# Mutations at the interface between a minibinder and an oyster cystatin

The target was cystatin-A-like isoform X1 from Crassostrea virginica: MSVSPVKPCKVVQKQGSPICMKFYGNSMQGKCVKTRVGGLTELKPADAEILAITIEVKDAVEEKVGKKLETYSPVSYKTQVVAGINYFVKVNVGDEYLHLRIFAPLPCTGNPKELTDLQTGKTAEDEIIYF

The starting design was an 84-residue minibinder: GYHSLTATVKNPDVIEDVMEFIAKLEGVEVELIIRFDEKNDTYNLTLEVMPSHGVKLSDKELIKHLFKLYKFFRKRGIKPKIRV

Co-folded model of the target and the binder:
């Protein structure tokens, strides 16, 4: 591990982002947040979290592709830490696969998740890459 | 080597902006450590630049990215400290 001389601190897992820490009622003395920003994570199979997130934006996806999607099955995803989280999701829509980019804003903002980009014409074998 | 930068910021919006800036850098990840200094109402940031998973970058390339972060802070009136 490449090491900078950084004061020791107790790394905490907090709901919400590091930027929202100031709104917590607890003292942050001796605590820190540590996160890896910018890179896409390893591929994860679809789970309950991504199913809920992907359903939340289904209407926006249908609007972009211009049709109702009778098949709409998230398969796998990667995440990227930003000021919030970008989700890059592979979705089976029957005749093809889509790759979605969904932005989850910081929870303290109260803002809803947003479909920010979409790629069509994908296959099951196409790797999720940054777009 | 080591490719890190420390900065002290008052406005947490700068933390959001730098995370968005980092997301646009190709081939790198940044390990970000944030300490809240309750006495001074400031955030002490440590940013370590490293290659993304599966990417190989030279020290020179990592230093170029580190200087992009330095310029980001300097444009905002913040003078970070670099360690290479």
């Amino acid at each position: 591990m490449s090491v900078s001389p950084v004061k020791p601190c107790k790394v905490v897992q907090k709901q919400g982002s590091p930027i929202c820490m100031k709104f917590y009622g607890n003292s942050m003395q001796g605590k820190c947040v540590k996160t890896r920003v910018g890179g896409l994570t390893e591929l994860k199979p679809a789970d309950a979290e991504i199913l809920a997130i992907t359903i939340e934006v289904k209407d926006a996806v249908e609007e972009k592709v211009g049709k109702k999607l009778e098949t709409y099955s998230p398969v796998s995803y990667k995440t990227q830490v930003v000021a919030g989280i970008n989700y890059f999701v592979k979705v089976n829509v029957g005749d093809e696969y889509l790759h979605l980019r969904i932005f989850a804003p910081l929870p303290c903002t109260g803002n809803p998740k947003e479909l920010t980009d979409l790629q069509t014409g994908k296959t099951a074998e196409d790797e999720i890459i940054y777009f | 080597g080591y490719h890190s930068l420390t900065a002290t910021v008052k406005n947490p919006d700068v933390i959001e902006d730098v995370m968005e800036f980092i997301a646009k850098l190709e081939g790198v990840e940044v390990e970000l450590i944030i300490r809240f200094d309750e006495k001074n109402d400031t955030y002490n940031l440590t940013l370590e630049v490293m290659p993304s998973h599966g990417v190989k970058l030279s020290d020179k390339e990592l230093i170029k990215h580190l200087f992009k972060l330095y310029k980001f802070f300097r444009k905002r009136g913040i003078k970070p400290k670099i360690r290479v």

The site centred on an exposed target strand, Val33 to Val37, which paired with the binder's second strand through backbone hydrogen bonds. The binder's first helix lay against target Ile19, Val37, Val82 and Ala83. All structures and effects on binding described here were computed, and are plausible estimates rather than measurements. Each candidate was made from the best design so far, termed the parent sequence, and compared with it.

## 1. Tyr2Met, Ser4Asn and Met19Ile

Of the binder residues replaced, only Met19, in the first helix, had steady contacts, with target Val37, Val82 and Ala83. With these mutations introduced, predicted affinity fell sharply, and no reliable complex emerged. The shorter, branched isoleucine may have fitted this patch poorly, although its effect was not isolated.

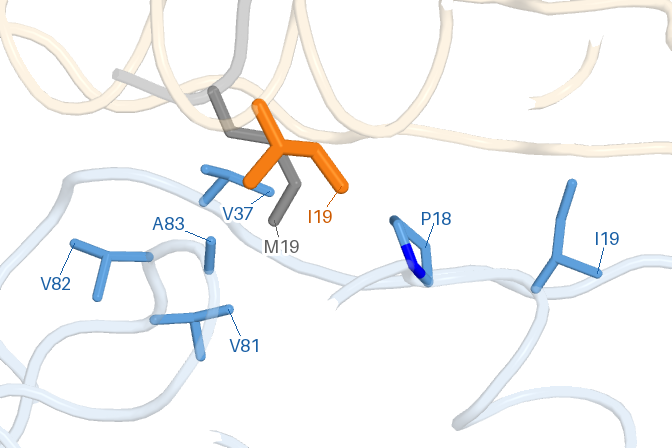
Binder Met19Ile, old side chain gray and new orange, with target residues including Val37, Val82 and Ala83 in blue. These views use one predicted model apiece and draw its polar contacts as dashes; the text follows the consensus of the predictions, so the two can differ.

## 2. Ala23Gly

Binder Ala23, in the first helix, only grazed target Gly38, Gln80, Val82 and Tyr130. When Ala23Gly was introduced, the modelled complex was tighter. The glycine backbone hydrogen-bonded to target Gln80, and among other shifts binder His53 reached target Glu42. Removing the methyl group probably allowed the helix a closer approach. This candidate became the parent sequence.

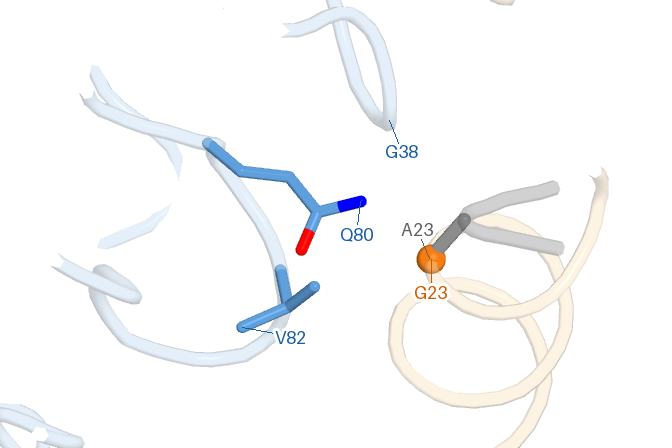
Binder Ala23Gly with target Gly38, Gln80 and Val82.

## 3. Met19Phe

Binder Met19 still rested on target Val37, Val82 and Ala83. The Met19Phe variant's predicted affinity decreased. The ring kept these partners and added target Thr35 and Val81, but binder Leu32 lost its packing on target Thr35, and binder Glu31 its salt bridge to target Arg36. The rigid ring may have gained contacts by crowding the adjacent strand.

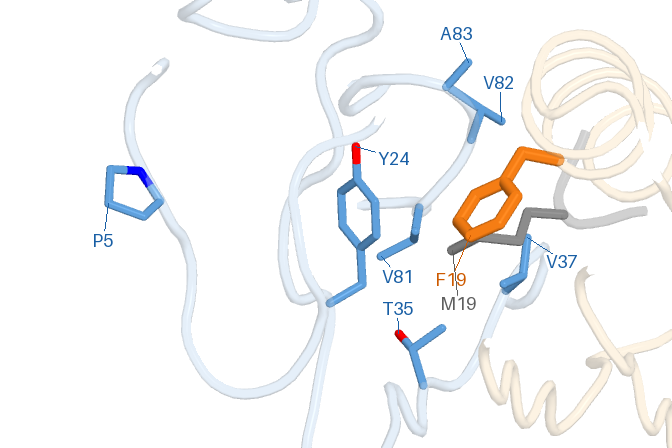
Binder Met19Phe with target Thr35, Val37, Val81, Val82 and Ala83.

## 4. Ile15Met, Met19Glu and Tyr43Gln

In the binder's helix, Ile15 brushed target Phe23 and Met19 covered the valine patch. Binder Tyr43, in the third strand, lay against target Phe23 and Met28 and hydrogen-bonded to the former's backbone. For this combination, predicted binding went down steeply, leaving no dependable pose. Burying a glutamate among valines was a likely cost, though the other mutations may have contributed.

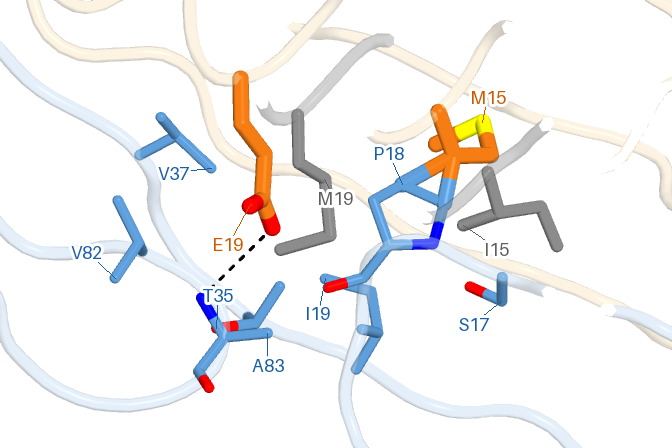
Binder Met19Glu and Ile15Met with target Ile19, Val37, Val82 and Ala83.

## 5. Met19Ala

This mutation shortened the binder side chain that spanned target Val37, Val82 and Ala83. Once Met19Ala was made, the binder was expected to bind far worse, and it could not be placed with confidence. A methyl group presumably left the patch uncovered. Together with the phenylalanine result, this suggested a need for both nonpolar reach and flexibility.

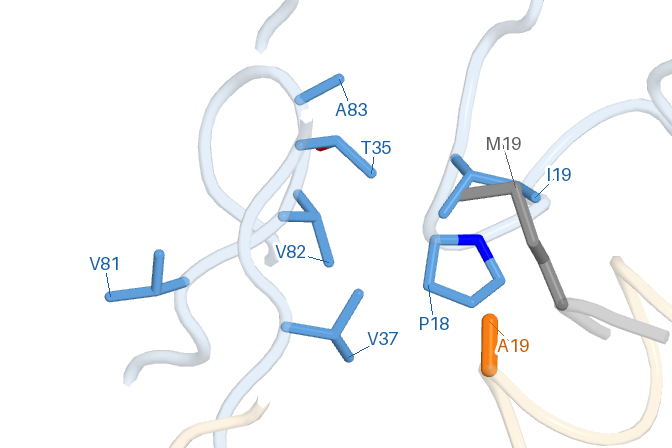
Binder Met19Ala with target Val37, Val82 and Ala83.

## 6. Glu29Ala, Glu31Asp and Ile33Thr

On the binder's second strand, Glu29 and Glu31 formed salt bridges with target Arg36. Binder Glu31 and Ile33 touched target Lys34, and the isoleucine also met target Cys32. With these mutations introduced, computed affinity rose, and all were carried forward.

Binder Ala29 packed against target Arg36, while binder Asp31 kept the salt bridge and the lysine contact. Binder Thr33 made only glancing contacts. A single short acidic side chain may have sufficed for the arginine, but the gain could not be assigned to any one mutation.

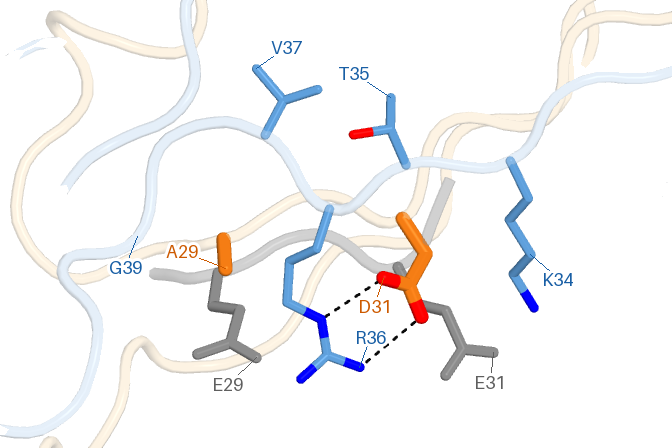
Binder Glu31Asp and Glu29Ala with target Lys34 and Arg36.

## 7. His53Tyr

Binder His53, in a loop, leaned on target Thr41 and Glu42. When His53Tyr was introduced, the predicted strength of the complex was little different, so the parent sequence stood. Tyrosine kept those contacts and hydrogen-bonded to the glutamate. At the rim of the site, that bond may merely have replaced one to water.

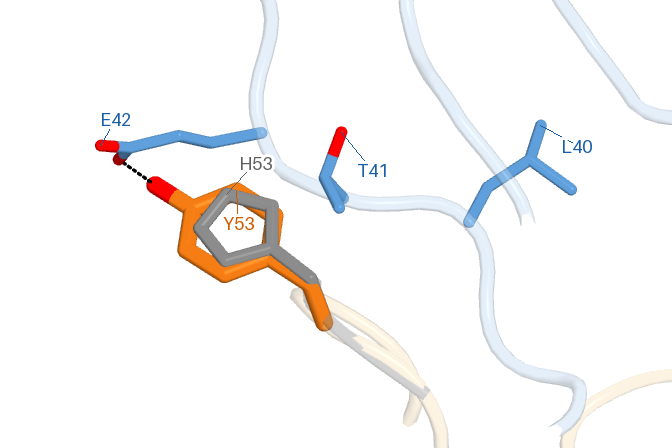
Binder His53Tyr with target Leu40, Thr41 and Glu42.

## 8. Val30Ala, Thr33Val and Glu38Asn

Binder Val30 paired through its backbone with target Val37, binder Thr33 skimmed the target strand, and binder Glu38, in a loop, had no stable partner. The variant's predicted affinity was roughly maintained, and it was not adopted. Binder Ala30 preserved the pairing, which apparently did not require valine. Binder Val33 settled against target Cys32 and Lys34, while binder Asn38 scarcely reached the target.

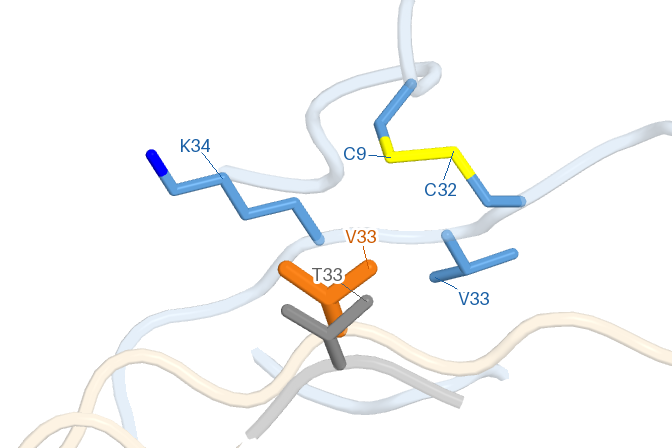
Binder Thr33Val with target Cys9, Cys32, Val33 and Lys34.

## 9. Lys24Arg

Binder Lys24, in the first helix, made marginal contact with target Tyr130. For Lys24Arg, computed binding stayed about level, and lysine was retained. Arginine touched the tyrosine just as lightly, as might be expected of an exchange between long, positively charged side chains at the periphery.

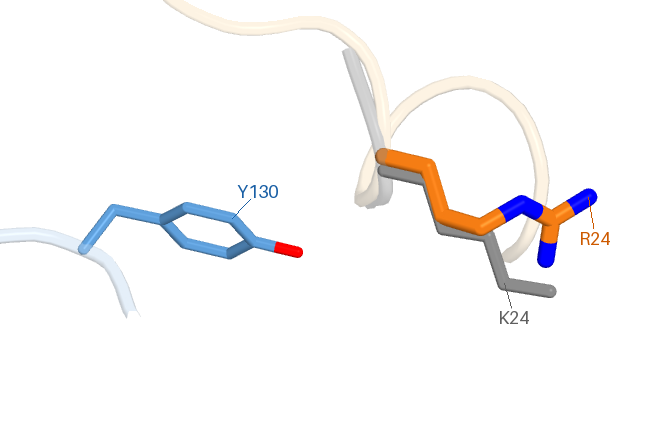
Binder Lys24Arg with target Tyr130.

## 10. Leu32Asn

Binder Leu32, midway along the second strand, paired with the backbone of target Thr35 and packed against that residue and target Val37. Once Leu32Asn was made, the binder was predicted to bind far worse. No credible arrangement of the complex remained. Asparagine could in principle make the same backbone bond, so the loss of nonpolar packing was the likelier cause.

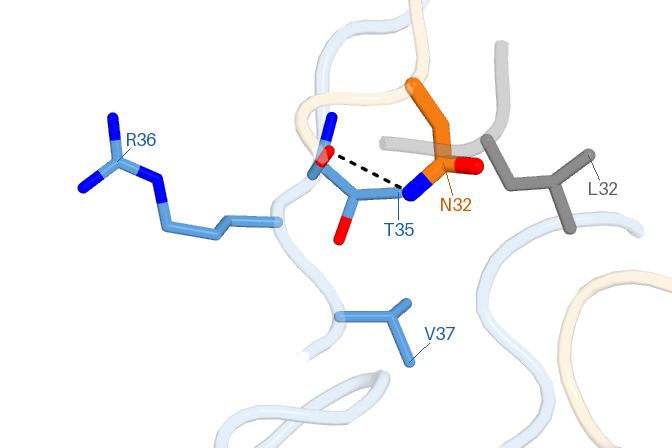
Binder Leu32Asn with target Thr35, Arg36 and Val37.

## 11. Asn11Asp, Arg35Glu and Thr46Ser

Binder Arg35, on the second strand, rested on target Cys32, whereas binder Asn11 (loop) and Thr46 (third strand) had no lasting contacts. With these mutations introduced, modelled affinity held about steady, and none was kept. Binder Glu35 only grazed the cysteine, and binder Asp31 lost its packing on target Lys34, suggesting that these contacts contributed little.

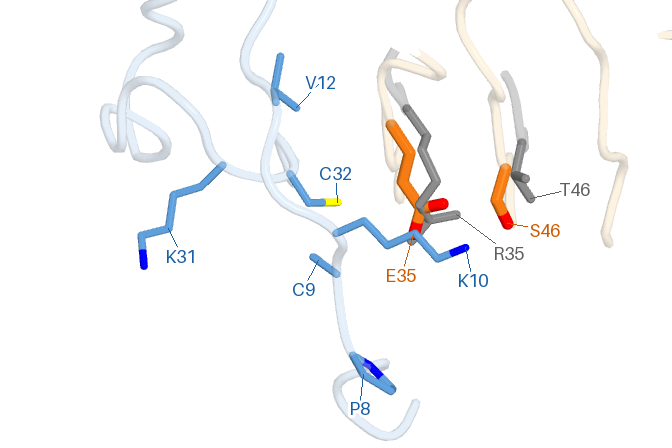
Binder Arg35Glu and Thr46Ser with target Cys9, Lys10, Lys31 and Cys32.

## 12. Ile22Ala

Binder Ile22 projected from the first helix onto target Val37. When Ile22Ala was introduced, the predicted complex was much weaker and its geometry uncertain. Truncation probably opened a gap in the nonpolar cluster that this residue formed with binder Met19 and Leu32 around the valine.

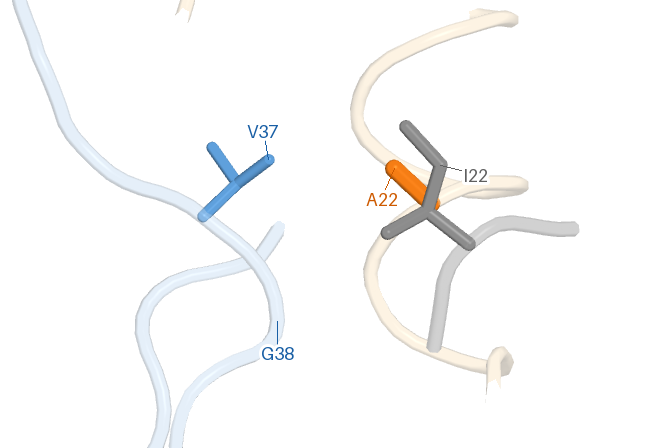
Binder Ile22Ala with target Val37 and Gly38.

## 13. Val28Ile, Phe36Tyr and Glu38Gln

At opposite ends of the binder's second strand, Val28 brushed target Gly38 and Gly39, and binder Phe36 brushed target Lys31. Binder Glu38 lacked a steady partner. The variant's computed affinity was essentially maintained, leaving the parent sequence in place. Binder Ile28 paired with the backbone of target Gly39, binder Tyr36 met target Met28, and binder Gln38 hydrogen-bonded to target Gln29. The added contacts did not explain the unchanged result.

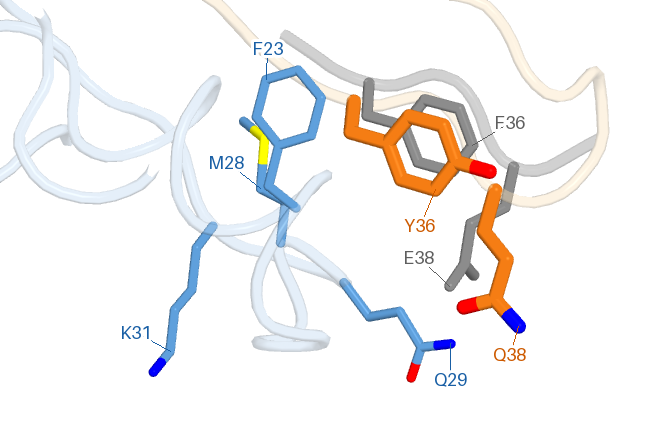
Binder Phe36Tyr and Glu38Gln with target Met28, Gln29 and Lys31.

## 14. Glu20Asn

Binder Glu20, in the first helix, lay against target Val82 and Ala83 and hydrogen-bonded to the latter's backbone. For Glu20Asn, predicted binding went up, and the mutation joined the parent sequence. Asparagine kept the bond and packing with the alanine but left the valine. A neutral amide, able to donate and accept hydrogen bonds, was plausibly easier than a carboxylate to accommodate beside this nonpolar loop.

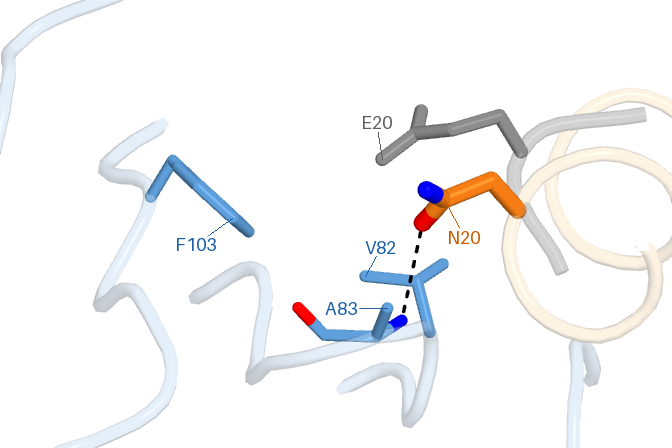
Binder Glu20Asn with target Val82, Ala83 and Phe103.

## 15. Val28Ile, Val30Ala and Lys60Arg

Binder Val28 and Val30 now made backbone bonds to target Gly39 and Val37, respectively, while binder Lys60, in the second helix, had no regular contact. Once these mutations were made, the binder was expected to bind about equally well, and they were set aside. The bonds persisted, presumably because main-chain pairing depended little on these side chains.

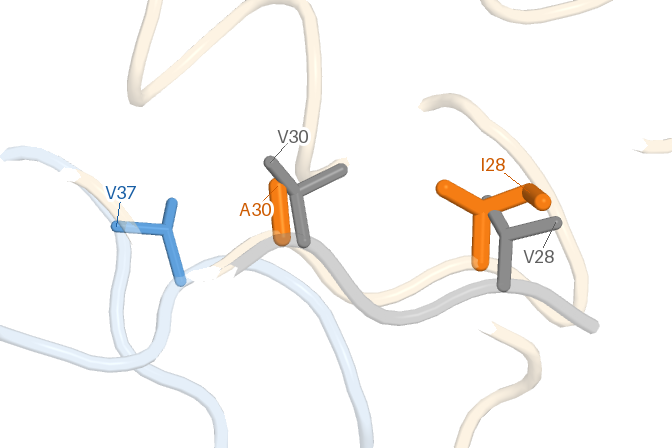
Binder Val30Ala and Val28Ile with target Val37.

## 16. Val28Ile

This candidate changed only binder Val28, the backbone partner of target Gly39. With Val28Ile introduced, predicted affinity scarcely moved, and valine was retained. The backbone bond survived and the extra carbon found no target contact, which probably accounted for the neutral result.

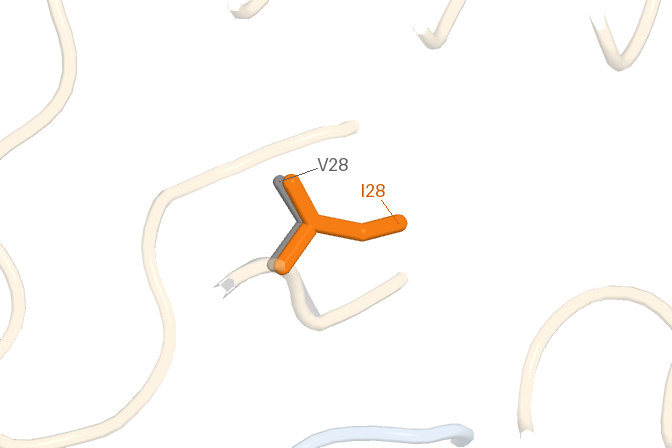
Binder Val28Ile, with no target residue near enough to be drawn.

## The resulting design and the preferences of the site

The best design combined Glu20Asn, Ala23Gly, Glu29Ala, Glu31Asp and Ile33Thr. It had a confidently modelled interface and was predicted to bind far better than the starting design.

Its sequence was: GYHSLTATVKNPDVIEDVMNFIGKLEGVAVDLTIRFDEKNDTYNLTLEVMPSHGVKLSDKELIKHLFKLYKFFRKRGIKPKIRV

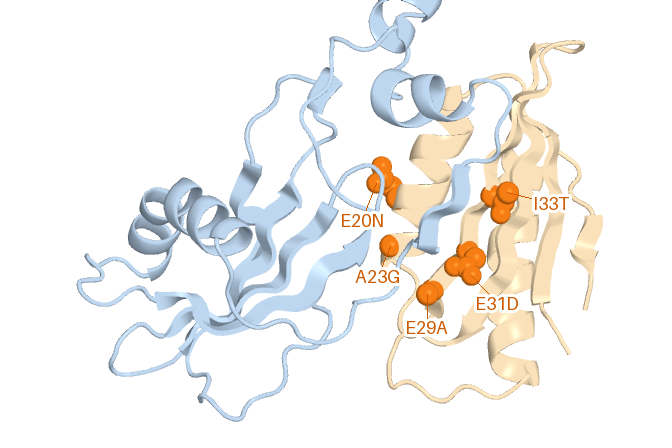
The whole final complex, with the target pale blue, the binder pale orange and side chains differing from the start as orange spheres.

The predictions favored a binder strand paired through positions 28, 30, 32 and 34 with target Gly39, Val37, Thr35 and Val33, supported by a nonpolar cluster of binder Met19, Ile22 and Leu32 around target Val37. Flexible methionine was the best residue tried at position 19. Truncating or adding polarity to this cluster was very costly in the models, and an aromatic ring at 19 was also unfavorable.

Beside the cluster, the models preferred glycine at binder position 23, near target Gln80, and a neutral amide at binder position 20, against target Ala83. Binder Ala29, Asp31 and Thr33 were favored as a group, with the aspartate pairing with target Arg36. The substitutions tried at binder positions 24, 28, 30, 35, 36, 38 and 53 were tolerated, but extra peripheral contacts brought no clear predicted gain.